The target is a plasmid stabilization system protein from Yersiniaceae.

Target sequence: MSRYKIAREAQDDLFDIQRYSQAHWGKAQSDKYLSELSDLFSLLATHPDMGRPVSFHKDLFRFPHQHHVAYFLTTPAGLIFIAIMHKSRSPADTLSMRLHEPEASYQVMLQD

Starting nanobody (both chains are numbered sequentially): QVQLVESGGGSVQAGGSLRLSCAASGTVFILGTMGWFRQAPGKEREGVAALRARDGSTYYADSVKGRFTVSLDNAKNTVYLQMNSLKPEDTALYYCAALYDVDLLTLDPSEYEYWGQGTQVTVSA

Folding the sequences together gives this model.
Amino acid sequence: MSRYKIAREAQDDLFDIQRYSQAHWGKAQSDKYLSELSDLFSLLATHPDMGRPVSFHKDLFRFPHQHHVAYFLTTPAGLIFIAIMHKSRSPADTLSMRLHEPEASYQVMLQD
Amino acid sequence: QVQLVESGGGSVQAGGSLRLSCAASGTVFILGTMGWFRQAPGKEREGVAALRARDGSTYYADSVKGRFTVSLDNAKNTVYLQMNSLKPEDTALYYCAALYDVDLLTLDPSEYEYWGQGTQVTVSA
Repeated sequence: MSRYKIAREAQDDLFDIQRYSQAHWGKAQSDKYLSELSDLFSLLATHPDMGRPVSFHKDLFRFPHQHHVAYFLTTPAGLIFIAIMHKSRSPADTLSMRLHEPEASYQVMLQD
Repeated sequence: QVQLVESGGGSVQAGGSLRLSCAASGTVFILGTMGWFRQAPGKEREGVAALRARDGSTYYADSVKGRFTVSLDNAKNTVYLQMNSLKPEDTALYYCAALYDVDLLTLDPSEYEYWGQGTQVTVSA
């Protein structure tokens, strides 16, 4: 069974995406975009090799979808999505911070 | 942040009906599953009903099938539990809960990440 979890910080990212997209595209288009992201999470949980490795970390991967990039860890229990960031943002500081906070998360240093 | 607030609890005679509401804020409903749980004094919390928001799929505990209906008002970010043909055994503190997983439809409370404070339902014989 392919499982995934969305870390709380990534849930906050998704809420921010919803607020922004509703304000700029309307509810119908926002719902469609978020539904596409949820389909991507399910697909990646089944096919994690679709993700591209993030430099300097063997268990951290990324996959783009339109305006955002999903960042996830692979674990024996499944995927953990740790960030959903706009493609124009530099990910290094955010990923470094989120990977150091949870006790159960892998300890990693990410360099841009 | 995510907040879930239940309402609609109260006292009712056996055979009566109540409608519980769960107002959610800070959630992305399309990405989650909502659940109703209950806990009677001295008992473990048990799942009652769940609704996967993405496709509207539902799942019910055997003890409430045919009597309870869970539904979602996406425009209001509110989940409802319609409780008909109530029995004294339905007396409990009822909780709304949320889970970020568009594939998982479950009554296992350990899977749920966010919880409301609960609303009391009391059914008199």

All structures and outcomes described here come from computation, and none has been measured.

## Trial 1: L31Y, Y114E

Together, L31Y in CDR1 and Y114E in CDR3 are predicted to be strongly deleterious, leaving no reliable binding mode. In the parent sequence, Leu31 rests against target Leu14, Leu34 and Ser38, while Tyr114 packs and hydrogen-bonds with target Gln11. A bulkier residue may crowd the first site and glutamate cannot replace ring packing at the second, but their effects are not separated.

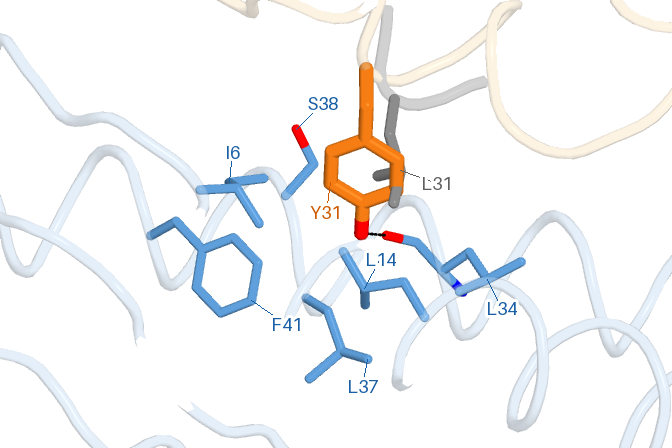
L31Y near target Leu14, Leu34 and Ser38, with the old side chain gray, the new one orange and target residues blue. Dashes in these pictures mark polar contacts in a single prediction; the discussion ignores those that don't recur across predictions.

## Trial 2: R54G, D101Y

The combination of R54G in CDR2 and D101Y in CDR3 is predicted to be neutral and is not kept. Glycine gives up the salt bridge to target Asp39. Whereas Asp101 only grazes target Tyr4, Tyr101 packs against target Ile6 and Gln11 and makes a backbone-to-backbone hydrogen bond with Ile6. Binder Tyr100 loses those same partners, so gains and losses may cancel.

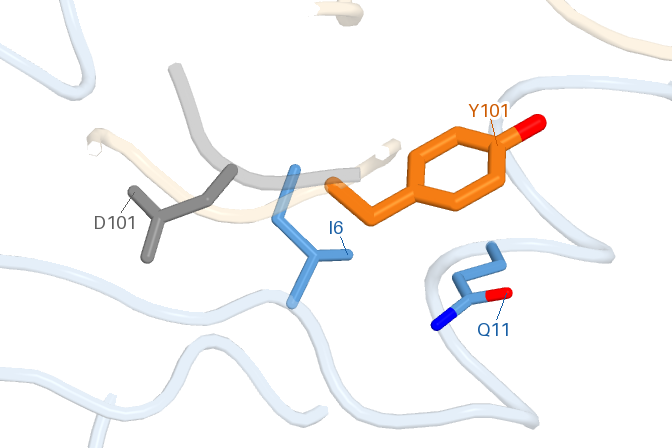
D101Y beside target Ile6 and Gln11, with the old binder superposed on the new pose.

## Trial 3: R54K, L104I

With R54K and L104I, the modelled interaction gets stronger, and this variant becomes the parent sequence. Lys54 retains the salt bridge to target Asp39, adding packing on target Ser35 and a hydrogen bond to Ser38; its compact amine may suit this polar helical face. In CDR3, Ile104 packs against target Met1, whereas leucine only brushed target Arg3. Either mutation could account for the gain.

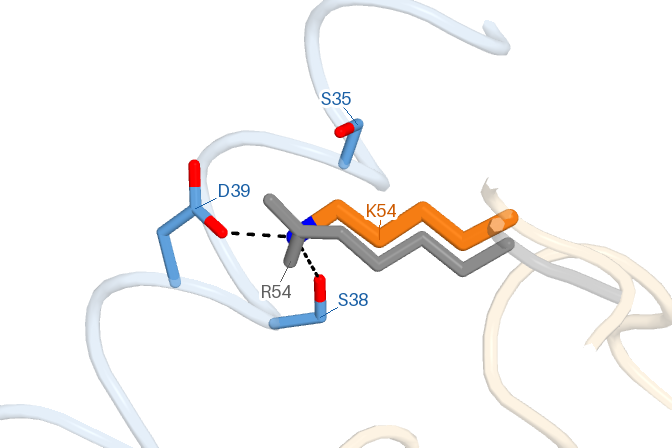
R54K with target Ser35, Ser38 and Asp39.

## Trial 4: K54E

K54E makes the modelled interaction much weaker, and no dependable pose emerges. The parent lysine engages target Ser35, Ser38 and Asp39. Glutamate in the same place would face the aspartate with a like charge, so repulsion probably compounds the loss of the salt bridge.

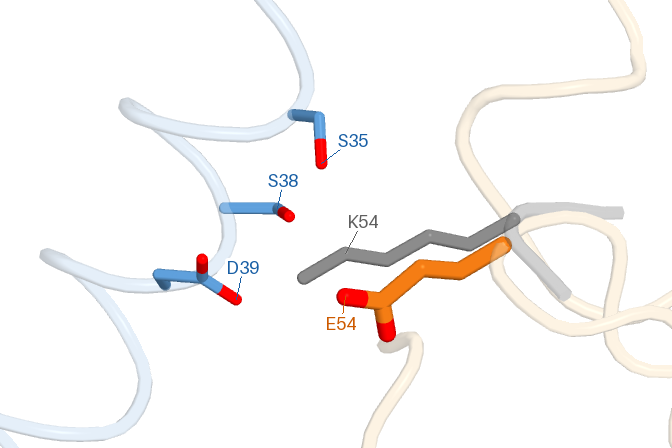
K54E near target Ser35, Ser38 and Asp39, with the variant superposed on the earlier pose.

## Trial 5: D103W

D103W in CDR3 is predicted to be strongly deleterious. Asp103 hydrogen-bonds to target Ser42, whereas tryptophan lies against target Tyr4. Some new contacts form elsewhere, but binder Val28, Leu31 and Asp101 lose packing on target Gln18, Leu34 and Tyr4, respectively. The large ring appears to disturb the fit well beyond a site suited to a small hydrogen-bond acceptor.

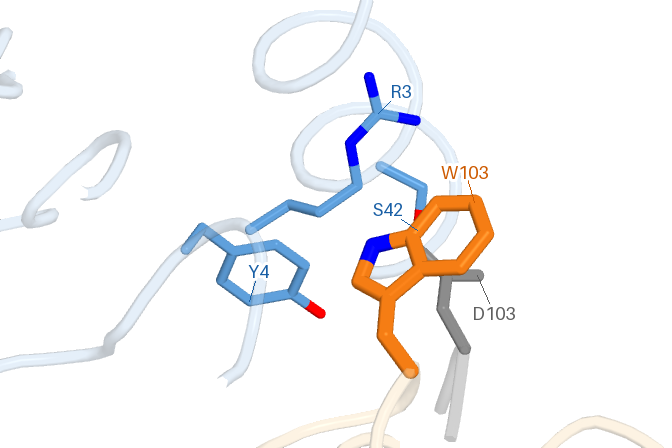
D103W with target Arg3, Tyr4 and Ser42.

## Trial 6: D101N

The single mutation D101N is predicted to be beneficial and is carried forward. In the parent sequence, Asp101 hydrogen-bonds to target Ser2 and packs on target Tyr4. Asparagine keeps the packing and trades the Ser2 bond for hydrogen bonds with Tyr4, including to its backbone. An amide can donate as well as accept, which plausibly suits this target strand and outweighs the loss of packing between binder Tyr100 and target Ile6.

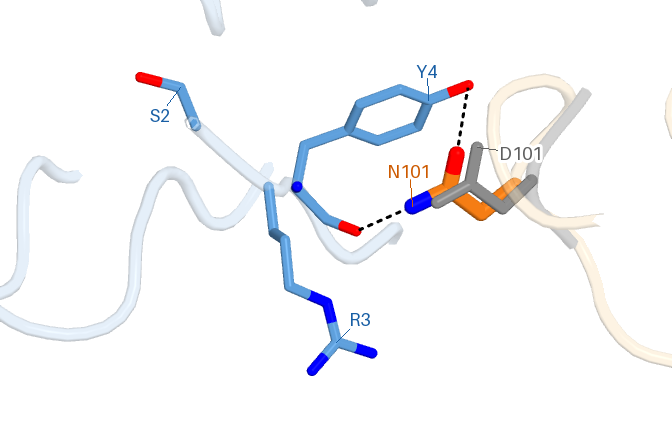
D101N with target Ser2, Arg3 and Tyr4.

## Trial 7: G26T, T27I

When G26T and T27I are introduced into CDR1, the modelled interaction gets weaker. Both positions only skim the target, around Phe15 and Gln18 before and additionally Asp31 after. The pose shifts, however: binder Asn101 and Val102 lose their backbone-mediated hydrogen bonds with target Tyr4, and new contacts with target Phe15 and Ile6 apparently do not compensate. Replacing a flexible glycine with a branched residue may reshape the loop, although neither mutation is isolated.

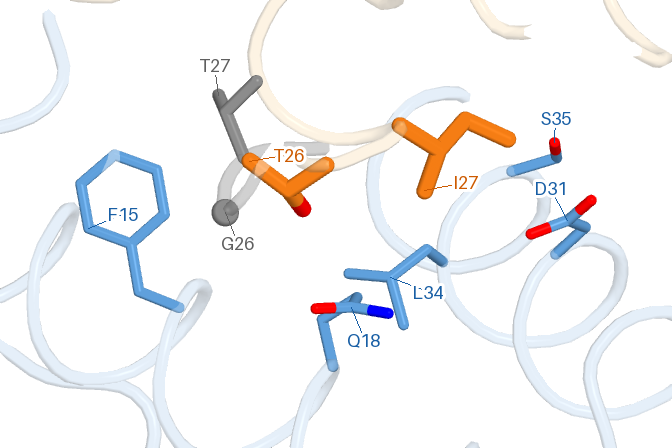
G26T and T27I near target Phe15, Gln18 and Asp31, with the old binder superposed on the new pose.

## Trial 8: Y100W, N101D

Pairing Y100W with N101D is predicted to be strongly deleterious, with no well-defined complex. In the parent sequence, Tyr100 packs on target Gln11 and Asn101 bonds to target Tyr4. Reverting to aspartate undoes the previous gain, but that residue supported a pose in the trial 3 design, from which this variant differs only by Trp100. The indole is probably too large for the site.

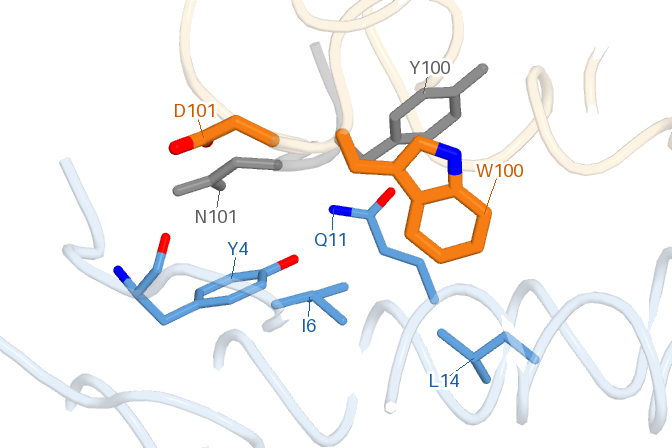
Y100W and N101D near target Tyr4, Ile6, Gln11 and Leu14.

## Trial 9: G32L, M34I, D108R

G32L and M34I in CDR1, combined with D108R in CDR3, make the modelled interaction much stronger, and all three enter the parent sequence. None of these positions touches the target consistently, before or after, and the contact gained is a backbone hydrogen bond from binder Thr27 to target Gln18. Contacts alone do not explain so large a change. Better loop support or altered charge may contribute, but no single mutation can be credited.

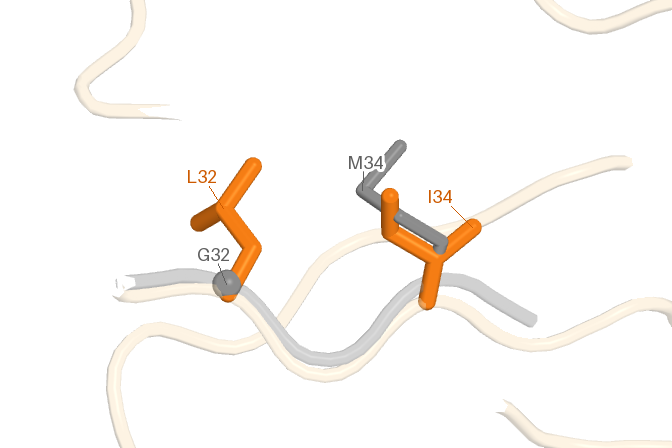
G32L and M34I, with no target residue close enough to be drawn.

## Trial 10: Y100F

Y100F leaves the modelled interaction essentially unchanged, and tyrosine stays. In the current parent sequence, Tyr100 packs on target Ile6 and Gln11; phenylalanine does the same and also reaches target Leu14. Elsewhere, binder Asp103 gains contacts with target Tyr4, while binder Glu111 loses its salt bridge to target Arg3. The hydroxyl seems dispensable as long as the ring remains.

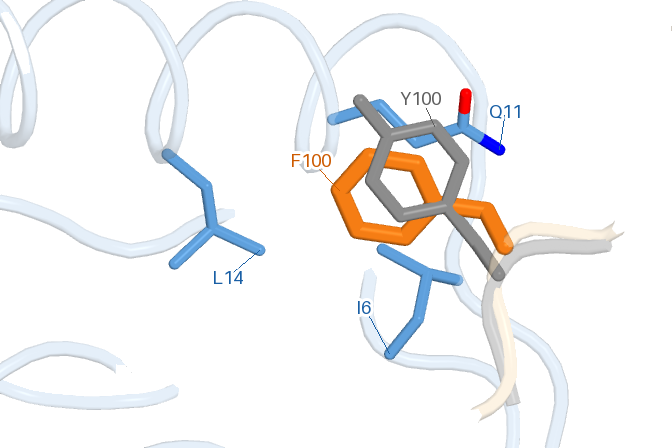
Y100F with target Ile6, Gln11 and Leu14.

## Trial 11: I30L

The CDR1 mutation I30L is predicted to be neutral and is not adopted. Leucine extends the packing from target Asp31 alone to Leu34 and Ser35 as well. This may be offset by two lost hydrogen bonds, from binder Lys54 to target Ser38 and from framework Asn74 to target Asp31.

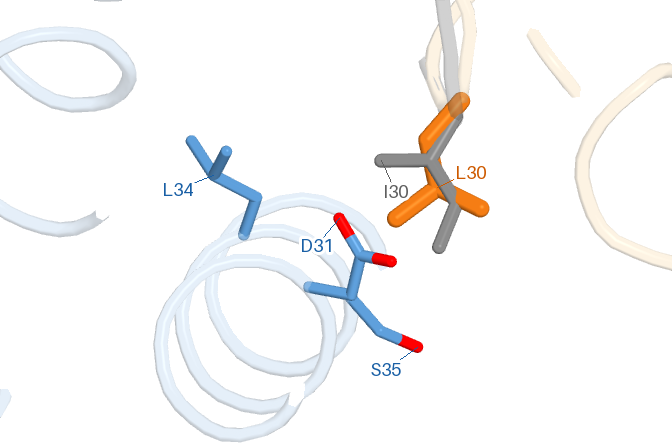
I30L with target Asp31, Leu34 and Ser35.

## Trial 12: I104M

I104M has no appreciable effect on the modelled interaction, so the parent sequence stands. Both side chains make only glancing contact with target Arg3, suggesting a peripheral position that tolerates either hydrophobic shape.

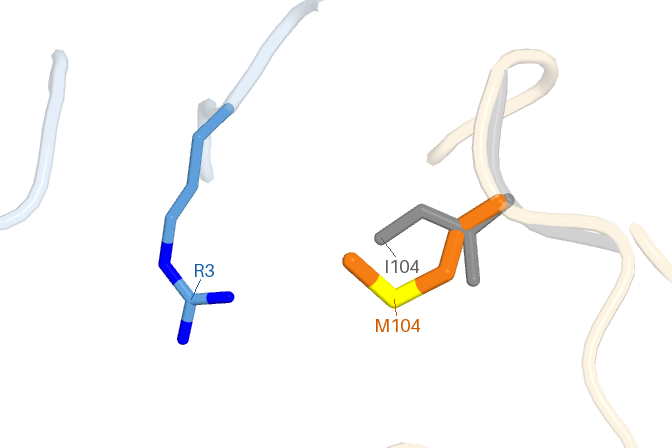
I104M beside target Arg3.

## Trial 13: I30L, L99V, Y100F

Taken together, I30L, L99V and Y100F are predicted to be neutral and are not retained. Position 99 in CDR3 makes no lasting target contact, and Leu30 here packs only on target Asp31, as isoleucine does. Phe100 again reaches target Leu14, but binder Leu31 loses that contact and Val28 loses target Leu34. Packing seems to be redistributed without a net gain.

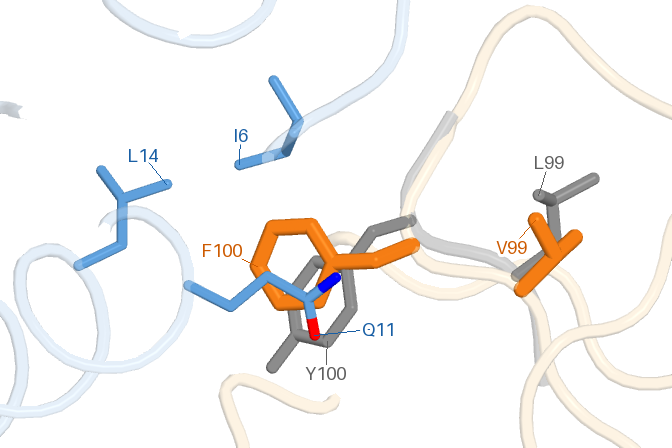
L99V and Y100F near target Ile6, Gln11 and Leu14.

## Trial 14: Y100H, E113G

With Y100H and E113G in CDR3, the modelled interaction gets weaker. Histidine still packs on target Ile6 and Gln11, but glycine removes the hydrogen bond from Glu113 to that glutamine. Binder Thr27 and Leu31 also lose contact with target Gln18 and Ser38, respectively. The smaller, more polar ring, the missing bond or both could be responsible.

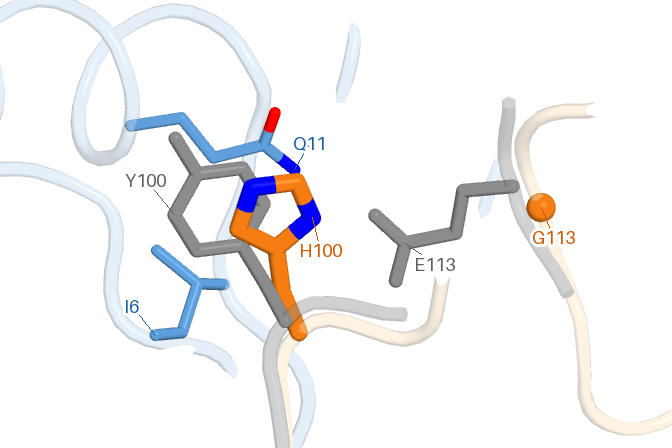
Y100H and E113G with target Ile6 and Gln11.

## Trial 15: L31I

L31I is predicted to be neutral, and leucine remains. Isoleucine keeps the packing on target Ser38 and exchanges target Leu14 for Leu34, while binder Lys54 loses its hydrogen bond to Ser38. This largely hydrophobic patch appears to accept either aliphatic isomer.

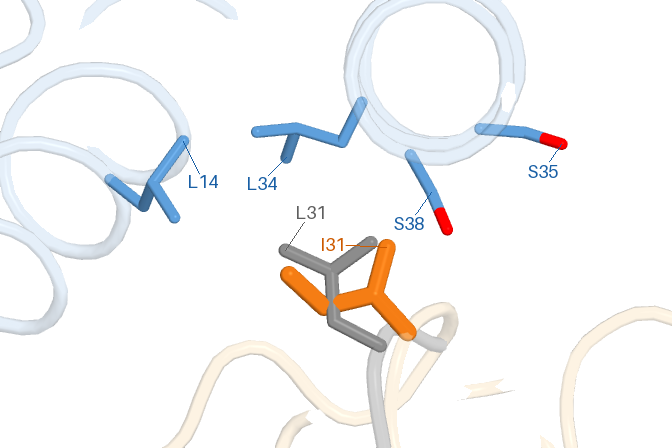
L31I with target Leu14, Leu34, Ser35 and Ser38.

## Trial 16: T27G

After T27G, the modelled interaction is about as strong as before, and the mutation is not kept. The hydrogen bond to target Gln18 uses the binder backbone, so it survives removal of the side chain. New packing of binder Gln1 on target Arg8 and Ile30 on target Ser35 brings no evident benefit.

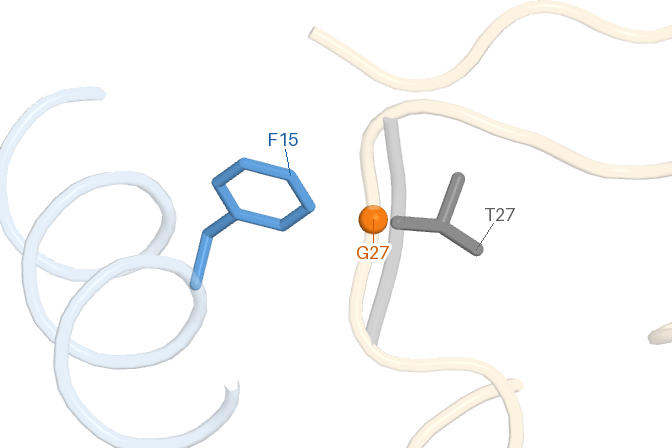
T27G near target Phe15.

## Trial 17: V28I, Y100R

V28I in CDR1 together with Y100R is predicted to be strongly deleterious. Ile28 keeps target Leu14, Phe15 and Gln18 but loses Leu34. Arg100 hydrogen-bonds to target Gln11 in place of the ring's packing on Ile6 and Gln11, and binder Thr27 and Leu31 also lose contacts. A charged side chain probably suits this partly hydrophobic site poorly, though the larger residue at position 28 may contribute.

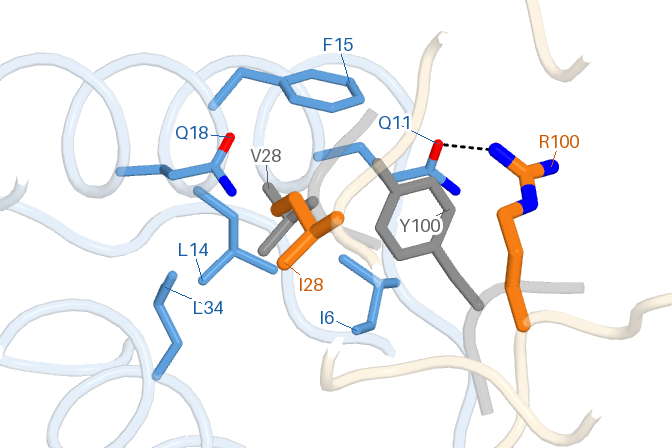
V28I and Y100R with target Ile6, Gln11, Leu14, Phe15, Gln18 and Leu34.

## Trial 18: K54Y, Y100D

K54Y and Y100D make the modelled interaction much weaker, and no credible pose is found. Tyrosine cannot reproduce the salt bridge from Lys54 to target Asp39, and aspartate puts a charge where Tyr100 packs on target Ile6 and Gln11. Either change could be damaging.

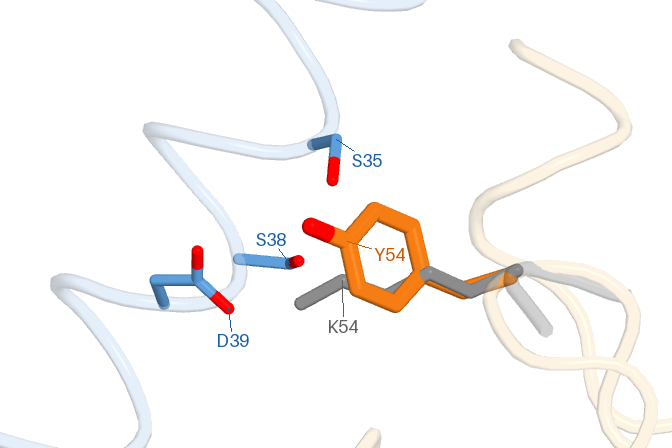
K54Y near target Ser35, Ser38 and Asp39, with the variant superposed on the earlier pose.

## Final design and target preferences

The best design overall is that of trial 9, carrying G32L, M34I, R54K, D101N, L104I and D108R. Its interface is modelled with confidence, and its predicted interaction is much stronger than that of the starting nanobody.

Final sequence: QVQLVESGGGSVQAGGSLRLSCAASGTVFILLTIGWFRQAPGKEREGVAALRAKDGSTYYADSVKGRFTVSLDNAKNTVYLQMNSLKPEDTALYYCAALYNVDILTLRPSEYEYWGQGTQVTVSA

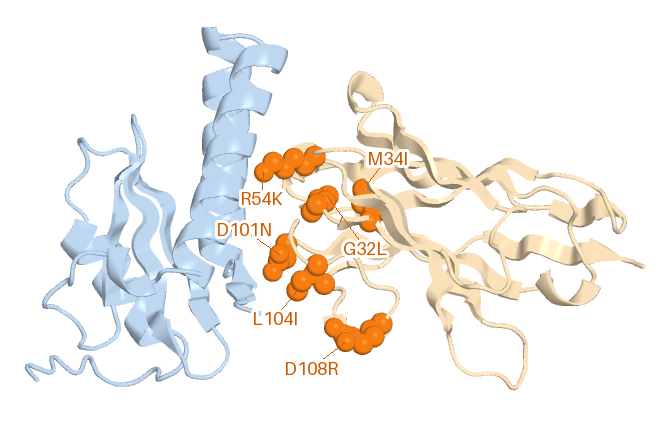
The final complex, with the target pale blue, the binder pale orange and side chains that differ from the start shown as orange spheres.

The predictions favor modest aliphatic side chains in CDR1: Val28 against target Leu14, Phe15, Gln18 and Leu34, and leucine or isoleucine at binder positions 30 and 31. In CDR2, they favor Lys54 facing target Ser35, Ser38 and Asp39. In CDR3, they favor tyrosine or phenylalanine at 100 against target Ile6 and Gln11, Asn101 bonding to target Tyr4, and Asp103 bonding to target Ser42. Binder Glu113 and Tyr114 also engage target Gln11, and Glu111 pairs with target Arg3. Leu32, Ile34 and Arg108 of the binder are favored as a set, despite making no steady contact.

The predictions argue against glutamate at binder position 54 and tryptophan at 100 or 103. Charged residues or histidine at 100, tyrosine at 31 or 54, and removal of the Gln11 partners at 113 and 114 also look unfavorable, although these appear only alongside other mutations.